# Mutating a minibinder against a Novosphingobium DUF2917 protein

The starting design was a 68-residue minibinder with an N-terminal loop and two helices, modelled against a DUF2917 domain-containing protein from Novosphingobium.

Target sequence (possibly one domain of the protein): MIAREVRRHDDGAIPPVPAERSSTRLRVTGKLQLAQRGPVLLTDDGAWLLETEKDLRSLVGQTIVAEGERHGLDHLRVDYAAPARDRP

Starting design: QNFPSMSDELLNKLLDFMRREEEEFERELRRIRRRFSGREAERLKEELMRKGRKIIKEEFREMMRQSQ

Predicted starting complex, target first:
């Protein structure tokens, strides 16, 4: 029975995110830079290494929203990335 | 809102720090998995992830402060 894992105290009851809430899925907004190790998303309080098969080169230097599964401490396996709609 | 940029040098320094923290996290996670299982192992893993993320956030903030 997995219901107990979704009952823990978290910061959102039912987020507006269309996917089912899991403890490892994140939505992150930040500025995309390219490093030797790959794309990096810089937020106001840290960095995420992005793992994706998508080509993000056209987004480098822009503020984007990325969604995906967290792996490890600060890796994000991204399945969605787009320019932020709030006009960077 | 504008998000910060980092120079290549500073970004590489941050990523090196993050790599070392990830390696420590993986070592500690292996120790947890040898001694614990089920719900207790998951709780300890989540606490370890929270602590590791906090350490990285604190280092990021310090790096940004000193670069200004």
């Amino acid at each position: 029975m997995i219901a107990r894992e979704v009952r823990r105290h978290d910061d959102g009851a039912i987020p507006p995110v269309p996917a089912e809430r899991s403890s490892t899925r994140l939505r992150v907004t930040g500025k995309l830079q390219l490093a030797q190790r790959g794309p990096v998303l810089l937020t106001d309080d840290g960095a995420w290494l992005l793992e994706t098969e998508k080509d993000l080169r056209s987004l480098v230097g822009q503020t984007i929203v990325a969604e995906g599964e967290r792996h490890g401490l600060d890796h994000l396996r991204v399945d969605y990335a787009a320019p932020a709609r709030d006009r960077p | 809102q504008n998000f910060p940029s980092m120079s290549d040098e500073l970004l590489n320094k941050l990523l090196d720090f993050m790599r070392r923290e990830e390696e420590e996290f993986e070592r500690e996670l292996r120790r947890i998995r040898r001694r614990f299982s089920g719900r207790e192992a998951e709780r300890l893993k989540e606490e370890l992830m929270r602590k590791g993320r906090k350490i990285i956030k604190e280092e990021f903030r310090e790096m940004m402060r000193q670069s200004q």

The binder's loop lay across target T29 to Q33 and L42 to D44. Helix 1 ran past target V40, A47 and L73, while helix 2 faced target D45, G46, R70 and L73. All structures and changes in binding described here were computed, not measured.

Mutations refer to the binder. Each mutant was compared with the parent sequence, the best design up to that point.

## 1. F3W+F25L

Loop residue F3 rested on target T29, G30, T43, D44 and T63, and F25 in helix 1 on target L73. Predicted binding was weaker, so the parent sequence stayed. L25 kept its contact, but W3 lost target D44 and binder M49 left target R70. Phenylalanine may fit one or both sites better; the pair could not show which.

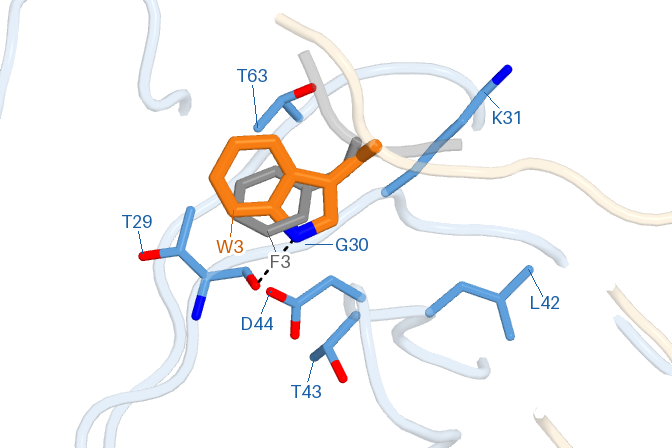
F3W near target T29, G30, T43 and T63, with the old side chain gray, the new one orange and target residues blue. In every panel, a dashed line is a polar contact in that particular model; the discussion ignores those that don't recur across predictions.

## 2. M49Q+R53Q

In helix 2, M49 leaned on target R70, and R53 held its positive charge near that same arginine. This mutant came out ahead in the prediction and became the parent sequence. Q49 touched target R70 and L73 and hydrogen-bonded to the target G72 backbone, while Q53 hydrogen-bonded to target R70. Replacing repulsion with neutral polar partners probably helped, though neither mutation was tested alone.

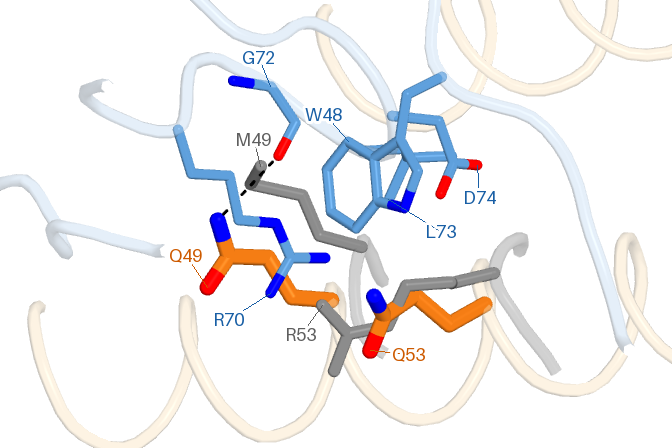
M49Q and R53Q with target R70, G72 and L73.

## 3. Q53L+F60M

Q53 hydrogen-bonded to target R70, and F60, further along helix 2, covered target D45 and G46. Predicted affinity was essentially unchanged, and the mutations were dropped. L53 settled against target W48, R70 and L73, and M60 against target L42 and G46. New nonpolar contact may have offset lost hydrogen bonds, including one from binder E22 to target L73.

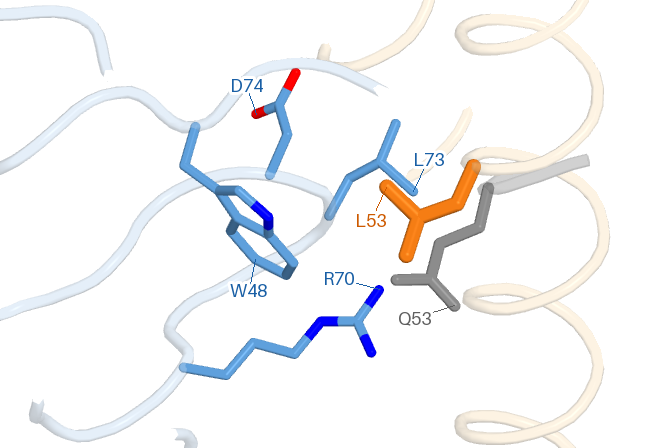
Q53L with target W48, R70 and L73.

## 4. E22R

E22 in helix 1 touched target G72 and hydrogen-bonded to the target L73 backbone. The mutation was predicted to stabilize the complex and joined the parent sequence. R22 formed a salt bridge with target D74 and lay against target H75, while binder Q53 gained target W48 and a hydrogen bond to the target L73 backbone. A long, positive side chain likely suited the acidic neighbor, outweighing lost contacts with target A35 and R37.

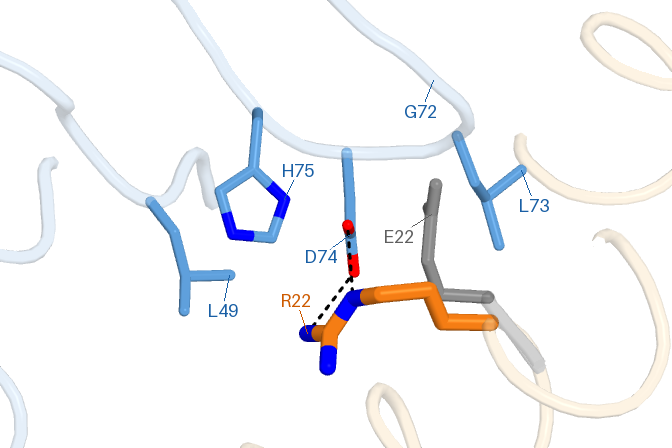
E22R with target L73, D74 and H75.

## 5. E46Y+F60Y

In helix 2, E46 had no lasting target contact, while F60 sat on target D45 and G46. The pair was predicted to be harmless but offered no gain and was not kept. Y46 also stayed clear of the target. Y60 preserved the ring's contacts and hydrogen-bonded to the target T43 backbone, perhaps only replacing a bond to water.

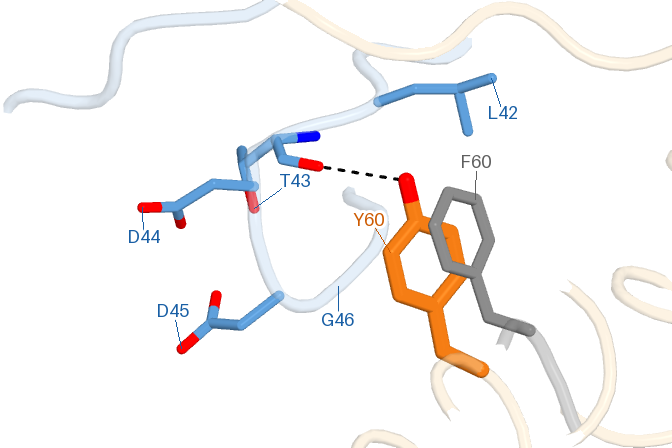
F60Y with target T43, D45 and G46.

## 6. S5N+I56Y

S5 in the loop touched target K31, and I56 in helix 2 touched target L73. Predicted affinity was lower, and the parent sequence stood. Yet N5 hydrogen-bonded to target K31, and Y56 added a hydrogen bond to target D74 while keeping target L73. The contacts did not explain the loss, and neither mutation could be singled out.

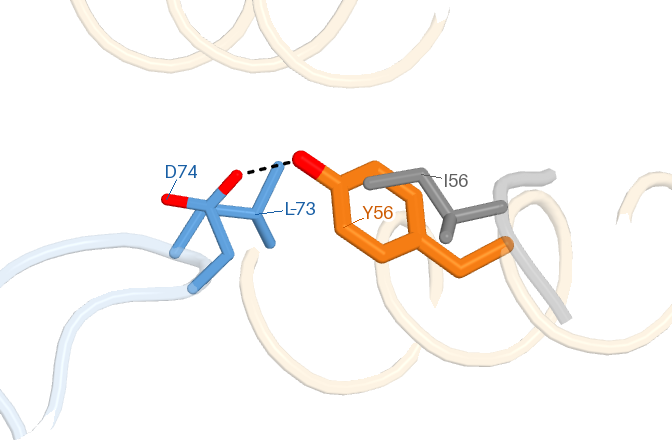
I56Y with target L73 and D74.

## 7. K57Y

K57 in helix 2 formed a salt bridge with target D45. Tyrosine was predicted to destabilize the complex and was discarded. Y57 lay over target D44, D45 and G46, the binder shifted, and binder F60 moved from target D45 and G46 to target L42. A neutral ring apparently could not replace a positive charge beside this acidic loop.

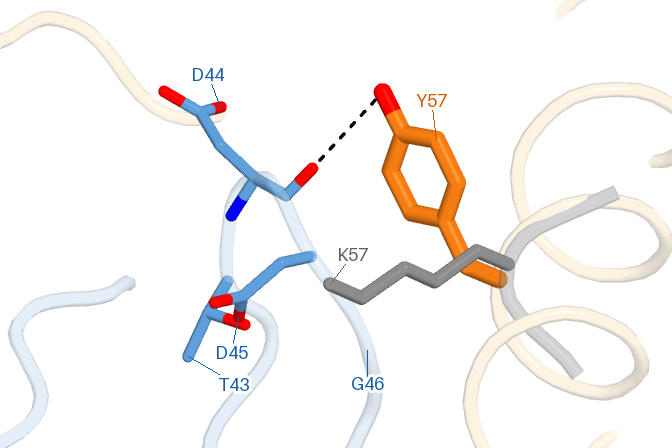
K57Y with target D44, D45 and G46, the old binder laid onto the new pose.

## 8. S5D

S5 rested against target K31. The mutant came out level in the prediction, leaving the parent sequence in place. D5 only grazed target K31 and Q33 and formed no salt bridge, suggesting that a nearby opposite charge was not enough.

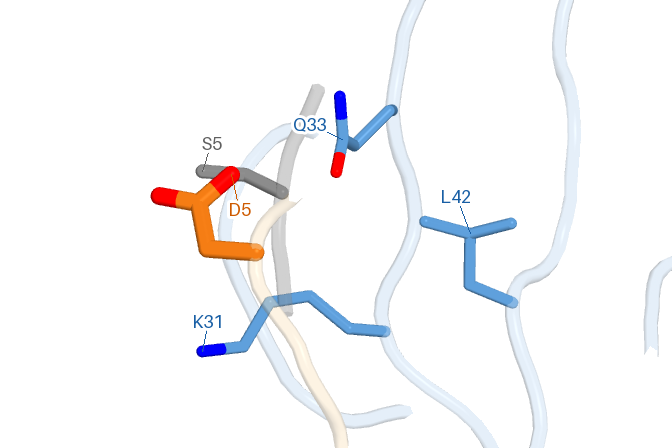
S5D with target K31 and Q33.

## 9. K45F

K45 in helix 2 only brushed target R21. Predicted binding hardly moved, and the mutation was set aside. F45 found no stable contact, so this position probably lay too far out for a hydrophobic ring to help.

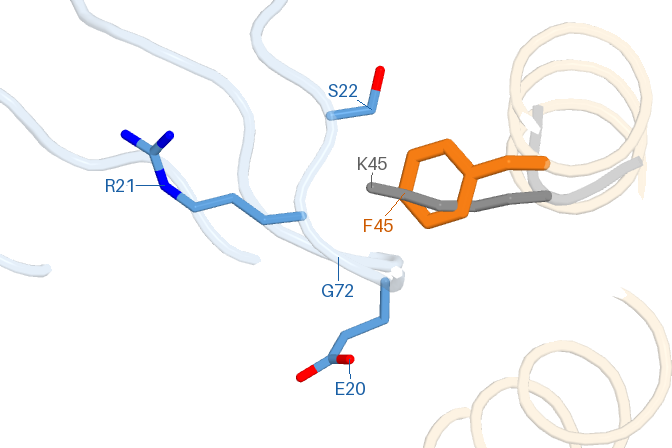
K45F with target E20, R21 and S22.

## 10. E46D+K57P

E46 had no regular partner on the target, whereas K57 paired with target D45. Predicted binding was far weaker, and neither mutation was retained. Both new residues lacked persistent target contacts, the binder shifted, and binder F3 lost target T43 and D44. Proline removed the salt bridge and may have distorted helix 2, although a contribution from E46D could not be excluded.

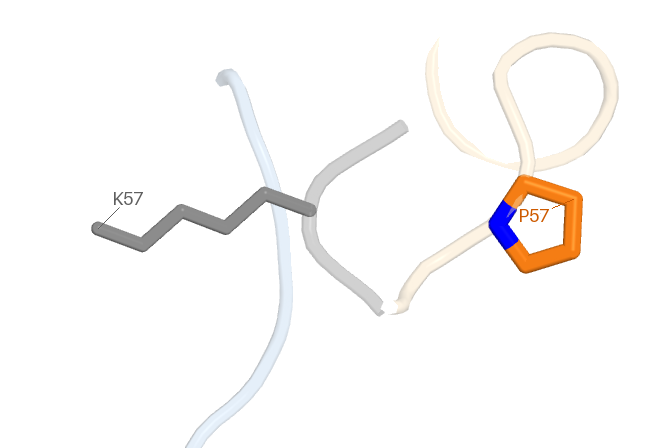
K57P, the old binder laid onto the new pose, with no target residue close enough to draw.

## 11. M6Y+E42P

Loop residue M6 touched target L42 and made a backbone hydrogen bond with target Q33. E42 in helix 2 skimmed target R21 and S22. The mutant came out far behind in the prediction and was dropped. Y6 kept target L42 but exchanged the target Q33 bond for one to the target T43 backbone, and P42 had no lasting contact. That exchange, a helix disrupted by proline, or both could have been responsible.

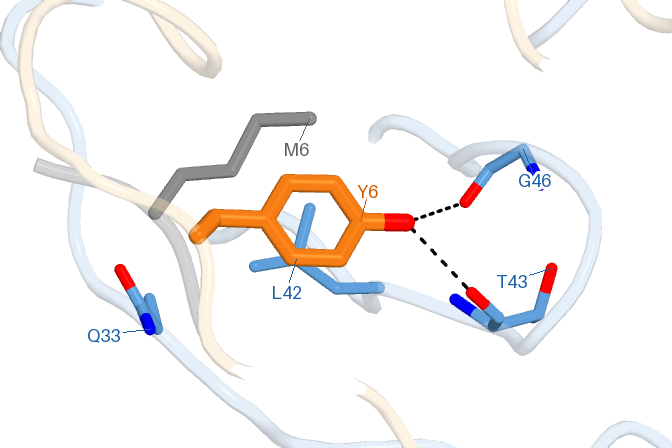
M6Y with target Q33, L42 and T43.

## 12. E21W

E21 in helix 1 made only glancing contact with target L73. Tryptophan was predicted to be harmful, so the parent sequence kept glutamate. W21 reached target I2 and the binder shifted, suggesting that the bulky ring gained its contact at the expense of the overall fit.

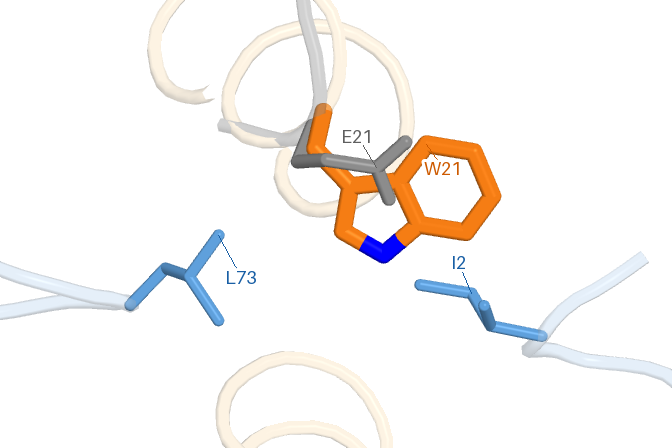
E21W with target I2 and L73, the old binder laid onto the new pose.

## 13. K45E

K45 sat at the fringe of the interface, near target R21. Reversing its charge left predicted affinity about the same, and the mutation was not adopted. E45 did not engage the target, again suggesting a peripheral position.

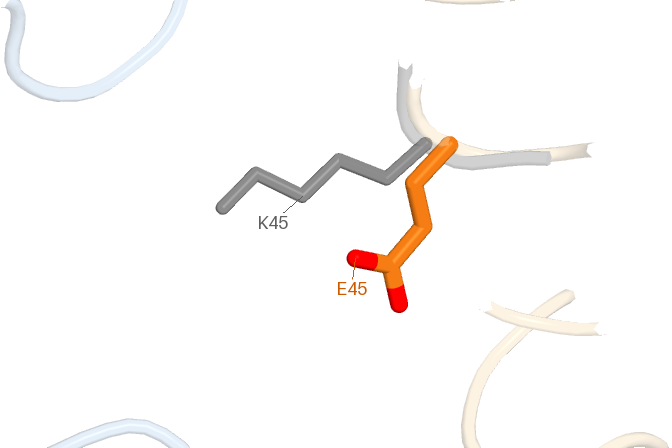
K45E, the old binder laid onto the new pose, with no target residue close enough to draw.

## 14. R22H

R22 paired with target D74 and lay against target H75. Predicted affinity was much lower with histidine, so arginine stayed. H22 scarcely reached target G72, L73 and H75, and binder Q53 lost target W48 and L73. Shorter and mostly neutral, histidine probably lacked both the reach and the charge for the salt bridge.

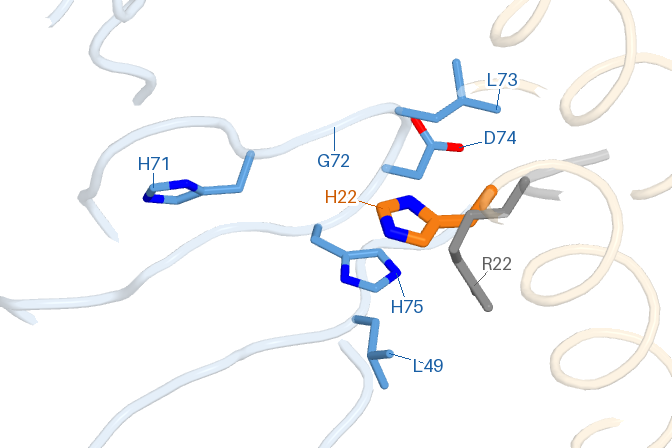
R22H with target L73, D74 and H75.

## 15. Q49L

Q49 touched target R70 and hydrogen-bonded to the target G72 backbone. Leucine was predicted to be harmless, though no better, and the parent sequence was retained. L49 lay against target L73 instead, and binder Q53 lost target W48 and L73. Hydrophobic contact may have compensated, so the Q49 hydrogen bond appeared dispensable.

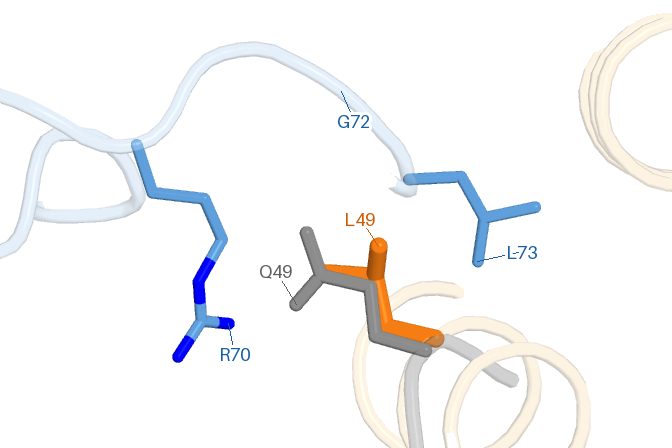
Q49L with target R70, G72 and L73.

## 16. M6Y

M6 lay on target L42, with its backbone hydrogen bond to target Q33. Predicted binding was weaker, and methionine was kept. Y6 again traded that bond for one to the target T43 backbone, suggesting that the rigid ring repositioned the loop unfavorably. The drop was smaller than with M6Y+E42P, implying that the proline had added its own penalty.

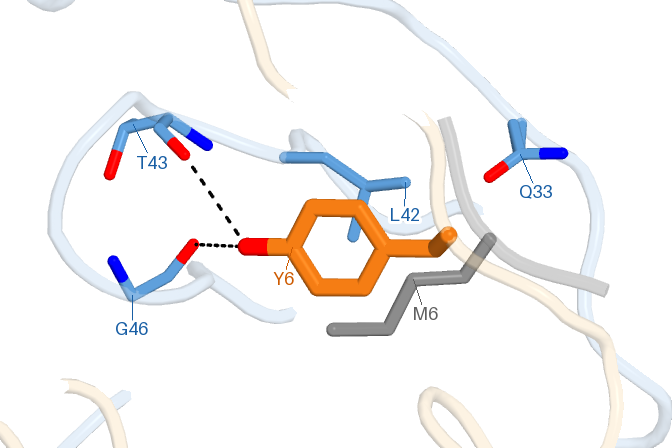
M6Y with target Q33, L42 and T43.

## The best design

The best design carried E22R+M49Q+R53Q. It came out far ahead of the start in the prediction, with a confidently modelled interface.

Final sequence: QNFPSMSDELLNKLLDFMRREREEFERELRRIRRRFSGREAERLKEELQRKGQKIIKEEFREMMRQSQ

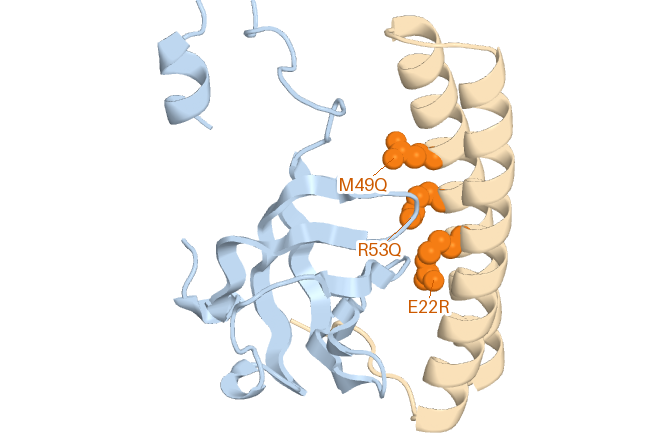
The whole final complex, with the target pale blue, the binder pale orange and the mutated side chains as orange spheres.

## What this target wants

The predictions favored long, positive side chains facing the target's aspartates: binder R22 at target D74 and binder K57 at target D45. Near target R70, they favored neutral residues at binder positions 49 and 53. Glutamine served at both, and mutants with leucine at either scored similarly in predicted affinity.

In the loop, the predictions favored flexible M6, which lay on target L42 and kept its backbone bond with target Q33. Nonpolar binder residues supplied much of the remaining modelled interface: F3 around target T29 and T43, L15 on target V40, M18 on target A47, F25 and I56 on target L73, and F60 on target G46. Their individual contributions were not isolated. Binder positions 45 and 46 offered little.

The predictions argued against removing either salt bridge, placing bulky rings at binder positions 6 or 21, and, judging from paired mutations, putting proline in helix 2. An added hydrogen bond did not by itself guarantee stronger predicted binding.